# Editing an antibody Fv against a Thiobacillus nucleotidyltransferase family protein

Target sequence: MTPGPIVGILLAAGSGSRFGSDKLLHPLADGTPMGLAAARRLRPACDRVLAVVRPGSAVLAEQLAAAGFELVVSAAALQGMGHSLAAGVRAAPDAAGWLIALADMPFIAPASYGRVAAALREGGSIVVPEYRGRRGHPVGFARQWGEPLSALAGDEGARRIVTAFPGAVVRCDVDDPGIVRDVDRAADLMDRPPGTTPAPYP

Starting Fv: VH: EVQLVESGGGLVQPGGSLRLSCAASGFTLSSYAIHWVRQAPGKGLEWVASIFPALSLTYYADSVKGRFTISADTSKNTAYLQMNSLRAEDTAVYYCARLDFSDSHWDINLAYYWGQGTLVTVSS VL: DIQMTQSPSSLSASVGDRVTITCRASQSIYINLAWYQQKPGKAPKLLIYSASTLQSGVPSRFSGSRSGTDFTLTISSLQPEDFATYYCQQSGSPRPTFGQGTKVEIK

A model of the two together, with the target as the first chain:
């Protein structure tokens, strides 16, 4: 295990244009704003969490800070997810590894974040969770990926690294449909998340 | 079908230079890491250099750092290894390789590929 | 760099023997390890990846296992075509590194 903390990078600089309102401020069924809900589910798996926000996201930034989350305010994040991720990684260069999480995925179980973090602590290089054969989030990167992560730009996240170094990928099977459920439209908040674990057997 | 074809090997004097080429077909080279691995006669495999063209990242073994330069020309789908200040211990068969052997279910190119190798002999 | 220490450097065995080759990583690499077979004059051939997953087309007499940083390649019943040199390789970084190799020779 490389010395240093496991750091969660919460990508929260998206605009939510298809949502019809500021998506990350929209309350979930229990009243919790979406971005804050994602942050809280990520936190137990990590030694630190950094939330990457765009300039002008004052309300979101205030909510996250009031809840005790560290912020990275990045103008570069406006240029795409790759820039957002790079900004977060550069703010925590001494991490043993990073968990890359999306603020618009509030339904990931804390245990799923924990599974990815545990695989990183065991020496996993790139850890990708899967639900019934579908790749999901969060994605874990060990320290040796810091330079490639810091070089990301544009709208593509870490996919280029995963594609280029598939021998470094460790898949992590989880029974959590939340890892493949993002919220893109307000209708996506209706009822139980798609692919939720089937009803308990009698 | 995926192929990697090395070329440019030959006999060279100590202190000399050679450029090896790795022509890729059947895939887009810039989407993958490409590795050079060498094998001296009767010896084991030794990683030499890697390039990740999409992010312009290069990596070198300590034994060659400062003397070798890996590069790629994506318009020709070809990687290169420029070898300068060659020494007798650089004598080897040089392979280029993709090392894509993860069972990632979303990547249909889950395979490995090695070229057939090109011999570099450094001798006076 | 992650150093891979492979043993033995060579061994002699008969057809039908059980052969075991080991590789130790200098730090934790989890399951990011591959085993290759190489015959003289040929490029290496992948046998096992992710420590224990058999590559397509590789006979089931080959298997791999992991205990911490120790990795084992086993050939359950050696065949004439298995006399070759075997290498482990860590796959968990942009700087892949290889074990020194194990030459399996006919007794």
């Amino acid at each position: 295990m490389t010395p240093g903390p496991i750091v969660g990078i919460l990508l929260a600089a998206g605009s939510g244009s298809r949502f019809g309102s500021d998506k990350l401020l929209h309350p979930l069924a229990d009243g919790t704003p979406m971005g804050l809900a994602a942050a809280r589910r990520l936190r137990p798996a990590c030694d630190r969490v950094l939330a990457v926000v765009r300039p002008g996201s004052a309300v979101l930034a205030e909510q996250l800070a009031a809840a005790g989350f560290e912020l990275v305010v990045s103008a570069a994040a406006l240029q795409g997810m790759g820039h957002s991720l790079a900004a977060g990684v550069r703010a925590a260069p001494d991490a043993a590894g990073w968990l890359i999480a999306l603020a618009d995925m509030p339904f990931i179980a804390p245990a799923s974040y924990g599974r990815v973090a545990a695989a990183l602590r065991e020496g996993g290089s790139i850890v990708v969770p899967e639900y019934r054969g579908r790749r999901g989030h969060p994605v874990g990167f060990a320290r040796q990926w810091g330079e490639p992560l810091s070089a990301l730009a544009g709208d593509e996240g870490a996919r280029r690294i995963v594609t280029a170094f598939p021998g470094a990928v460790v898949r992590c099977d989880v029974d959590d449909p939340g890892i493949v459920r993002d919220v893109d439209r307000a209708a996506d908040l209706m009822d139980r998340p798609p692919g939720t674990t089937p009803a308990p057997y009698p | 079908e995926v192929q990697l074809v090395e070329s440019g090997g030959g006999l060279v004097q100590p202190g000399g230079s050679l450029r090896l080429s790795c022509a890729a077909s059947g895939f887009t080279l810039s989407s993958y890491a490409i590795h050079w691995v060498r094998q001296a006669p009767g010896k084991g495999l030794e990683w030499v250099a890697s390039i990740f063209p999409a992010l312009s990242l290069t990596y070198y073994a300590d034994s060659v750092k400062g003397r070798f330069t890996i590069s790629a020309d994506t318009s020709k789908n070809t990687a290169y290894l420029q070898m300068n200040s060659l020494r007798a211990e650089d004598t080897a068969v040089y392979y280029c390789a993709r090392l894509d052997f993860s069972d990632s279910h979303w990547d249909i190119n889950l395979a490995y590929y090695w070229g057939q190798g090109t011999l570099v002999t450094v001798s006076s | 760099d992650i150093q891979m220490t492979q043993s033995p450097s060579s061994l002699s065995a008969s057809v039908g023997d059980r052969v075991t080759i080991t590789c130790r990583a200098s730090q934790s690499i989890y399951i990011n390890l591959a085993w290759y077979q190489q015959k003289p004059g040929k490029a290496p051939k992948l046998l096992i990846y992710s420590a224990s997953t058999l590559q397509s087309g590789v006979p089931s007499r080959f298997s791999g296992s992991r205990s911490g940083t120790d990795f084992t390649l086993t050939i359950s019943s050696l065949q004439p075509e298995d006399f070759a040199t075997y290498y482990c390789q860590q796959s968990g970084s942009p700087r892949p590194t290889f074990g020194q190799g194990t030459k399996v020779e006919i007794k």

The site centres on target residues R160 to V170, flanked by the E122–S125 loop and the helical stretch around Q144–P148. Binder residues carry H: (heavy chain) or L: (light chain), and target residues have no prefix. Numbering runs sequentially along each chain, not by an antibody scheme.

Every structure and every shift in binding here comes from computation, not experiment. Each variant is built on and compared with the baseline, the best design so far.

## 1. H:Y32F + H:D103Y + H:H105E

The variant underperforms in silico. In CDR-H3, H:D103 forms a salt bridge with R171, and H:H105 packs against the same arginine. Tyrosine makes no lasting contact, and glutamate only grazes G133 and R135. Position H:32 stays marginal, so losing the hold on R171 is the likeliest cost.

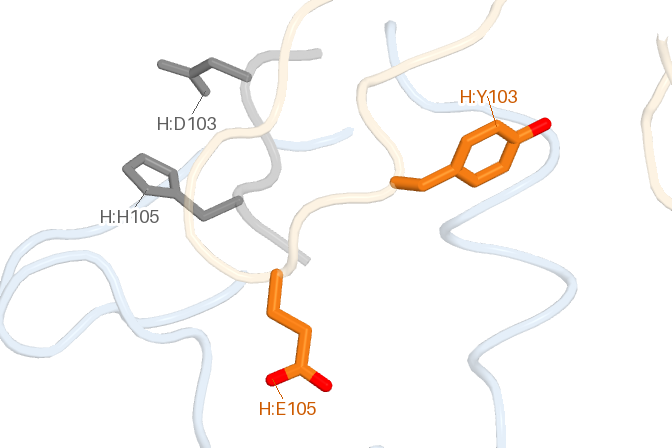
H:D103Y and H:H105E, with the old binder laid onto the new pose (old side chains gray, new orange); target residues, blue in the close-ups, are too distant to appear. In every panel, a dashed line is a polar contact in that particular model; the text follows the consensus of the predictions, so the two can differ.

## 2. L:Y30N + L:S91H

This pair underperforms the baseline in silico. L:Y30 in CDR-L1 lies across E122, G123, G124 and V170, while the smaller, polar asparagine reaches only G124 and V170. In CDR-L3, L:H91 keeps serine's hydrogen bond to the G167 backbone but loses the backbone pairing with A168. Either loss could matter.

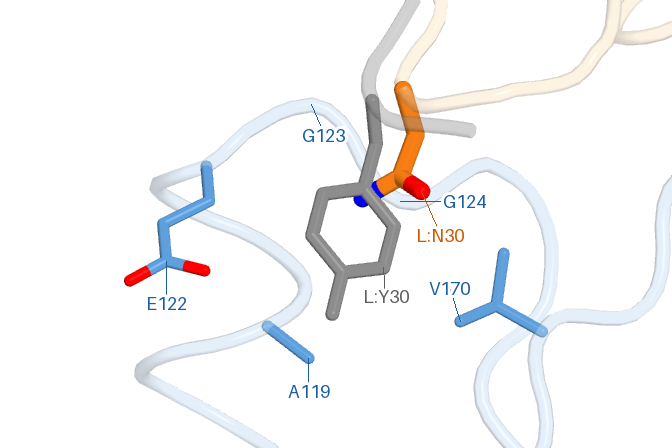
L:Y30N beside target E122, G123, G124 and V170.

## 3. H:F52Y + L:P94D

In silico, the variant underperforms by a wide margin and yields no reliable pose. In the baseline, H:F52 in CDR-H2 packs against R160, I161, A164 and F165, and L:P94 against W145 and F165. Putting a charge against those aromatic rings may be costly, though the edits cannot be separated.

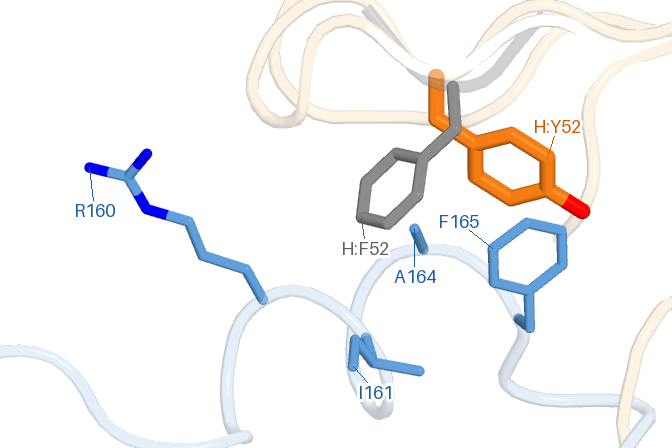
H:F52Y near target R160, I161, A164 and F165, with the variant laid onto the earlier pose.

## 4. H:A33K + L:Y30N

The combination underperforms severely in silico, and its placement is uncertain. H:A33 in CDR-H1 rests on F165 and pairs backbones with A164, a spot that probably cannot fit a long, charged lysine. L:Y30N still allowed a pose in variant 2, which points suspicion at H:A33K.

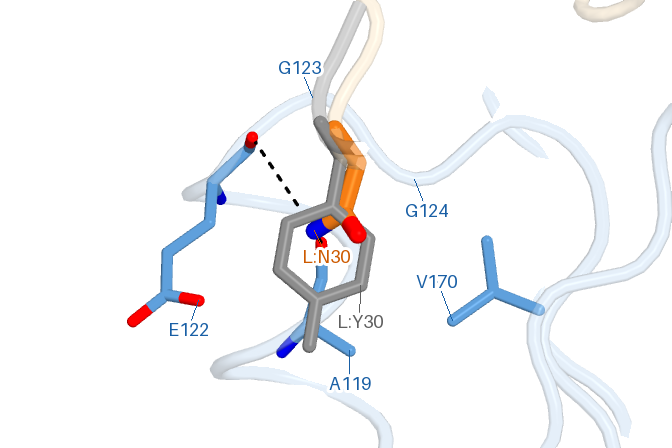
L:Y30N with target E122, G123, G124 and V170.

## 5. H:S31I + H:L57K + H:W106Y

These edits underperform heavily in silico, leaving no trustworthy complex. In the baseline, H:S31 skims T163 and A164, H:L57 packs on E147 and P148, and H:W106 covers V128, E130, R135 and V169. Lysine might seem a match for E147, but without a pose the cause stays unresolved.

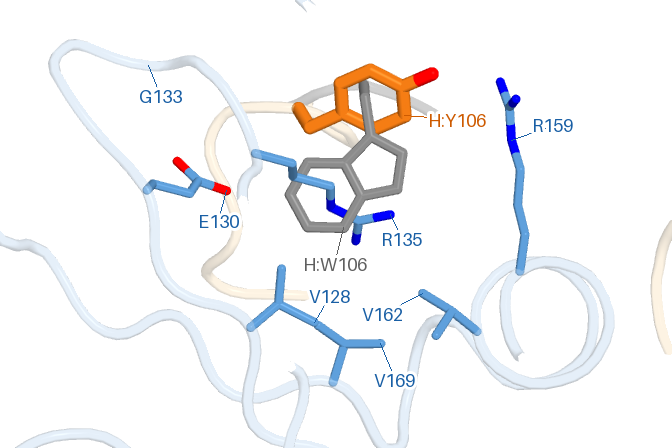
H:W106Y among target V128, E130, R135 and V169.

## 6. H:A111G + L:G92S

The variant outperforms in silico and becomes the baseline. L:S92 keeps glycine's backbone hydrogen bonds to S125 and Q144, and its hydroxyl adds a bond to Q144. L:N32 also settles against A168. The small polar side chain plausibly helps, although H:A111G, with no stable target contact before or after, could act through the shape of CDR-H3.

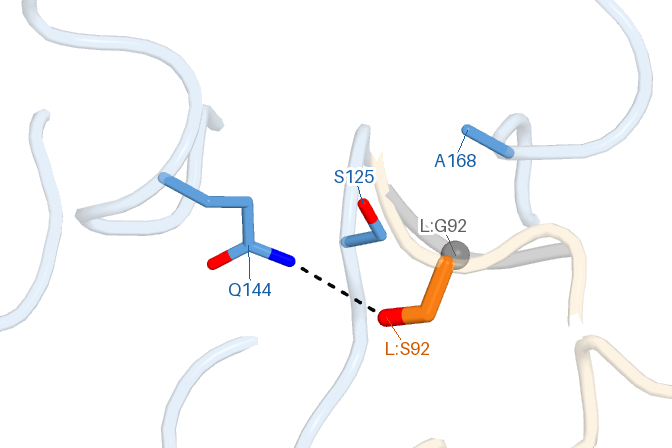
L:G92S next to target S125, Q144 and A168.

## 7. H:S56D + L:Q55E

The result is level with the baseline in silico, so neither edit is kept. Neither position, in CDR-H2 or CDR-L2, holds a steady contact before or after, and the added charges find no partner. Elsewhere, H:S102 gains a hydrogen bond to the P166 backbone while H:F101 lets go of G167.

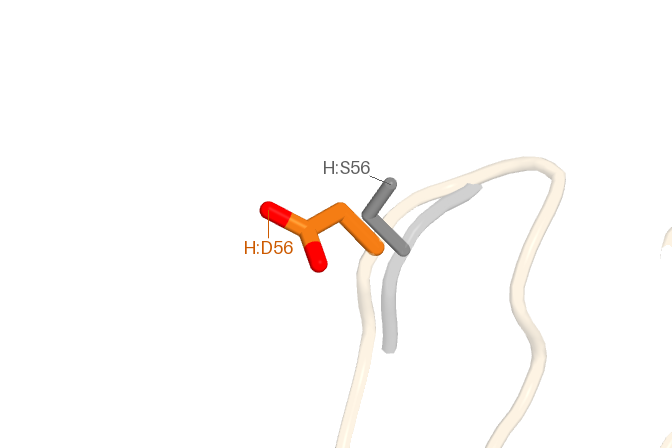
H:S56D, with no target residue near enough to draw.

## 8. H:A33V + L:S93D

Predicted binding is essentially unchanged, and the baseline stands. Valine keeps alanine's contact with F165 and adds A164, suggesting room for a modest hydrophobe. L:D93 packs against Q144, which serine only brushed. Meanwhile, H:L55 gains R160, but both it and H:F52 lose I161.

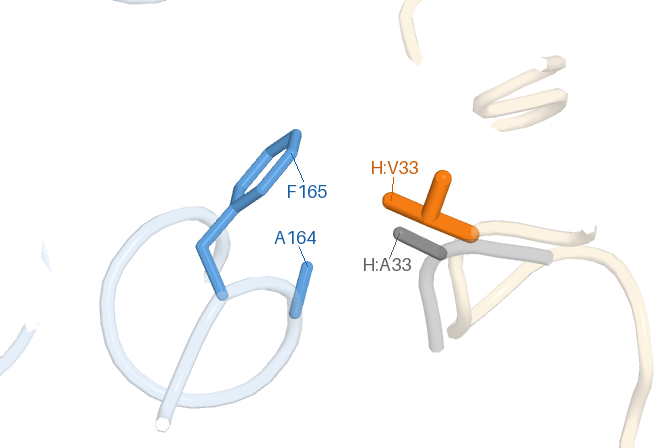
H:A33V against target A164 and F165.

## 9. H:L55Y + H:Y59I + H:L110F

This variant underperforms sharply in silico, with no dependable pose. Baseline H:L55 nestles among P148, A151, L152 and I161, H:L110 touches P166, and H:Y59 lies at the edge of E147 and P148. Aromatic rings may overcrowd either leucine site, but no single edit can be blamed.

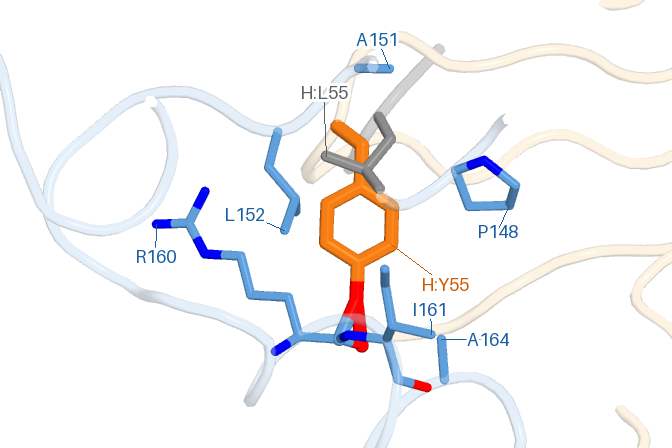
H:L55Y amid target P148, A151, L152 and I161.

## 10. H:A33V + H:W106E

The pair ties with the baseline in silico and is set aside. H:V33 stays on F165. Glutamate gives up tryptophan's packing on E130, R135 and V169 and merely grazes R135. That such a large ring can go with no net penalty suggests this flank contributes little.

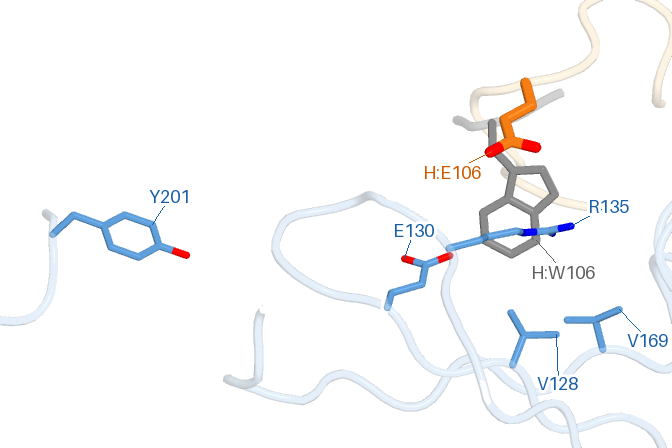
H:W106E near target E130, R135 and V169.

## 11. H:L55V + L:Y30F

Together these edits underperform in silico. L:F30 preserves all of tyrosine's packing partners. H:V55, however, retains only A151 and loses P148, L152 and I161. The shorter side chain is the more likely cause, as valine seems to lack the reach this position needs.

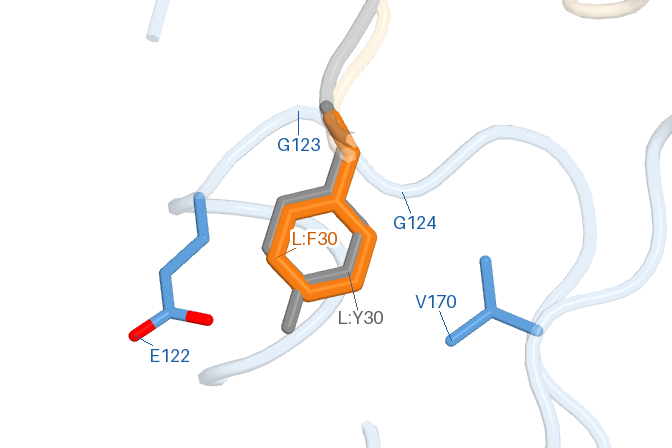
L:Y30F over target E122, G123, G124 and V170.

## 12. H:F52V + L:I31M

The variant roughly matches the baseline in silico and is not carried forward. H:V52 holds A164 and F165 but releases R160 and I161, and L:M31 loses isoleucine's faint contact with V170. H:L55 trades P148, A151 and L152 for R160. The contacts do not explain why these losses cost so little.

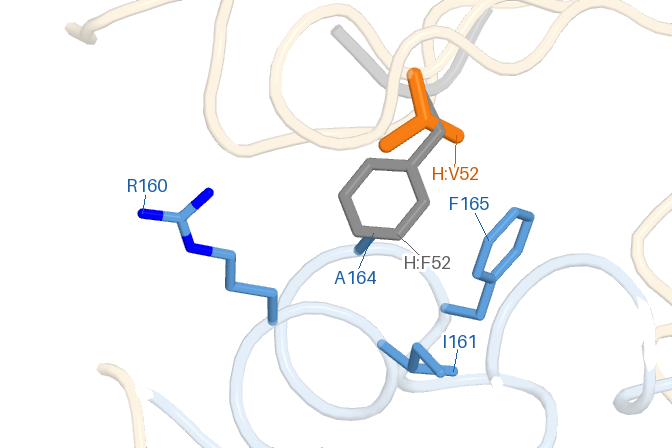
H:F52V beside target R160, I161, A164 and F165.

## 13. L:Y30I + L:S93D

This pair outperforms in silico and is adopted as the baseline. L:I30 keeps E122, G123 and V170 while dropping G124, and L:D93, like serine, sits just at the fringe of Q144 and W145. H:L55 gains R160, but L:S92 loses its side-chain bond to Q144, so that bond appears dispensable.

A compact hydrophobe may suit the surface beside V170. L:S93D was part of a neutral pair in variant 8, which hints at isoleucine without isolating it.

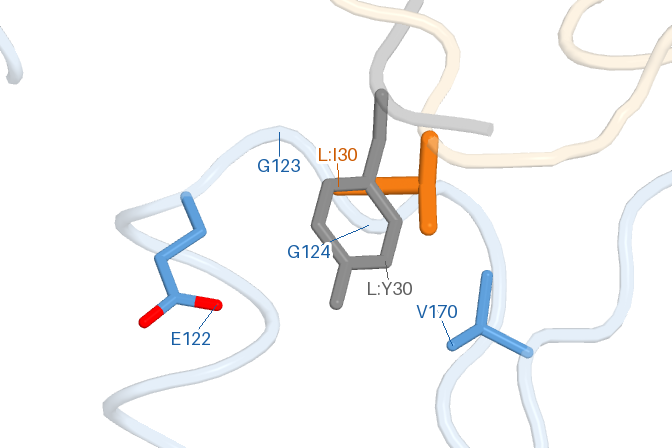
L:Y30I with target E122, G123, G124 and V170.

## 14. H:A33V + H:L57V + H:W106E

In silico, the variant outperforms the baseline and replaces it. H:V33 keeps F165, and H:V57 keeps leucine's contacts with E147 and P148. H:E106 gives up tryptophan's packing on V128, R135 and V169 and its hydrogen bond to E130, only brushing R135 and T163.

The contacts offer no clear reason for the gain. H:L57V is the addition relative to the neutral variant 10, but the light chain has also changed since then.

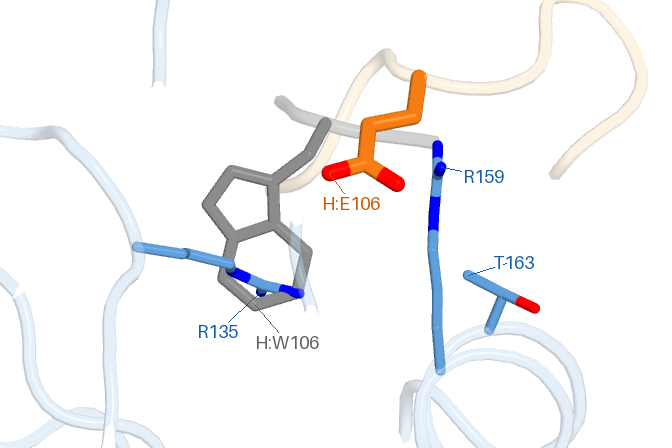
H:W106E near target R135, R159 and T163, with the old binder laid onto the new pose.

## 15. H:F101G + L:S91W

The variant underperforms by a large margin in silico. L:W91 still packs on G167 but loses serine's hydrogen bond to its backbone. H:G101 gives up phenylalanine's light touch on P166 and G167, and H:S102 leaves P166. A new H:E106 salt bridge with R135 and an H:D100 backbone bond to G167 do not compensate. Tryptophan may crowd this tight turn, while glycine may loosen CDR-H3.

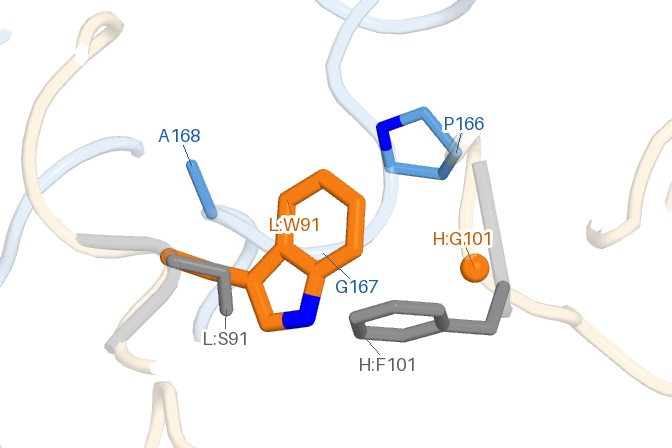
L:S91W and H:F101G around target P166, G167 and A168.

## 16. H:F52Y + H:L55G + L:N32S

This set underperforms badly in silico. H:Y52 keeps phenylalanine's packing and adds a hydrogen bond to the R160 backbone. H:G55, though, abandons P148, L152 and R160 and scarcely reaches A151. L:S32 keeps asparagine's bond to the G167 backbone but loses both the bond to V169 and the packing on A168. The two truncations probably account for the drop.

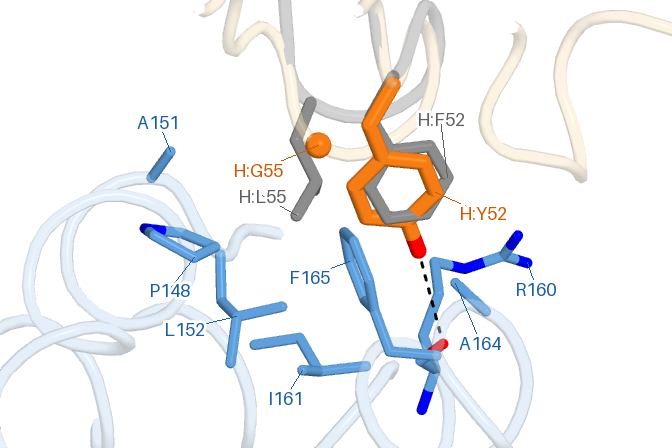
H:F52Y and H:L55G facing target P148, A151, L152, R160 and F165.

## The resulting design

Variant 14 is the best overall, far outperforming the start in silico with a confidently modelled interface. It carries H:A33V + H:L57V + H:W106E + H:A111G + L:Y30I + L:G92S + L:S93D.

Final Fv: VH: EVQLVESGGGLVQPGGSLRLSCAASGFTLSSYVIHWVRQAPGKGLEWVASIFPALSVTYYADSVKGRFTISADTSKNTAYLQMNSLRAEDTAVYYCARLDFSDSHEDINLGYYWGQGTLVTVSS VL: DIQMTQSPSSLSASVGDRVTITCRASQSIIINLAWYQQKPGKAPKLLIYSASTLQSGVPSRFSGSRSGTDFTLTISSLQPEDFATYYCQQSSDPRPTFGQGTKVEIK

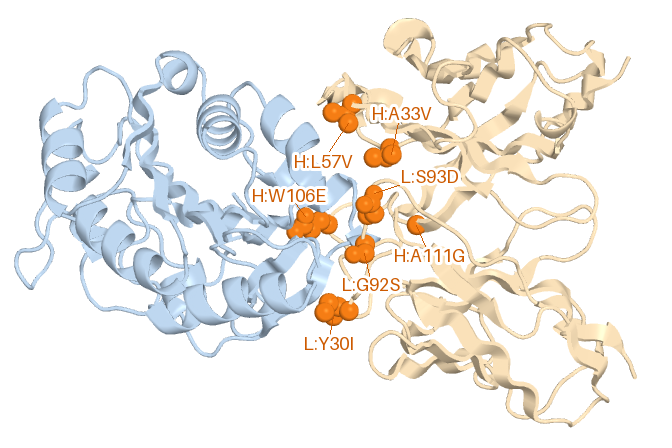
The whole final complex, with the target pale blue, the binder pale orange and side chains that differ from the start as orange spheres.

## What this target wants from a binder

The predictions favor nonpolar cover around F165: alanine or valine at H:33, phenylalanine at H:52 (valine appears tolerated) and proline at L:94. Beside these, they favor leucine at H:55, within reach of P148, A151, L152 and R160, and a compact hydrophobe such as valine at H:57. Isoleucine suits L:30, against G123 and V170.

The target's exposed backbone calls for small polar partners: L:N32 for G167 and V169, L:S91 for G167, and L:S28 for E122. L:S92 meets S125 and Q144 through its own backbone, while H:D100 and H:S102 rest on P166. A large ring at H:106 appears unnecessary.

The predictions disfavor variants with charge at H:33 or L:94, bulky rings at L:91, a shorter or aromatic residue at H:55, or a trimmed L:N32. Each of these was tried alongside other edits, so the individual warnings remain inferences.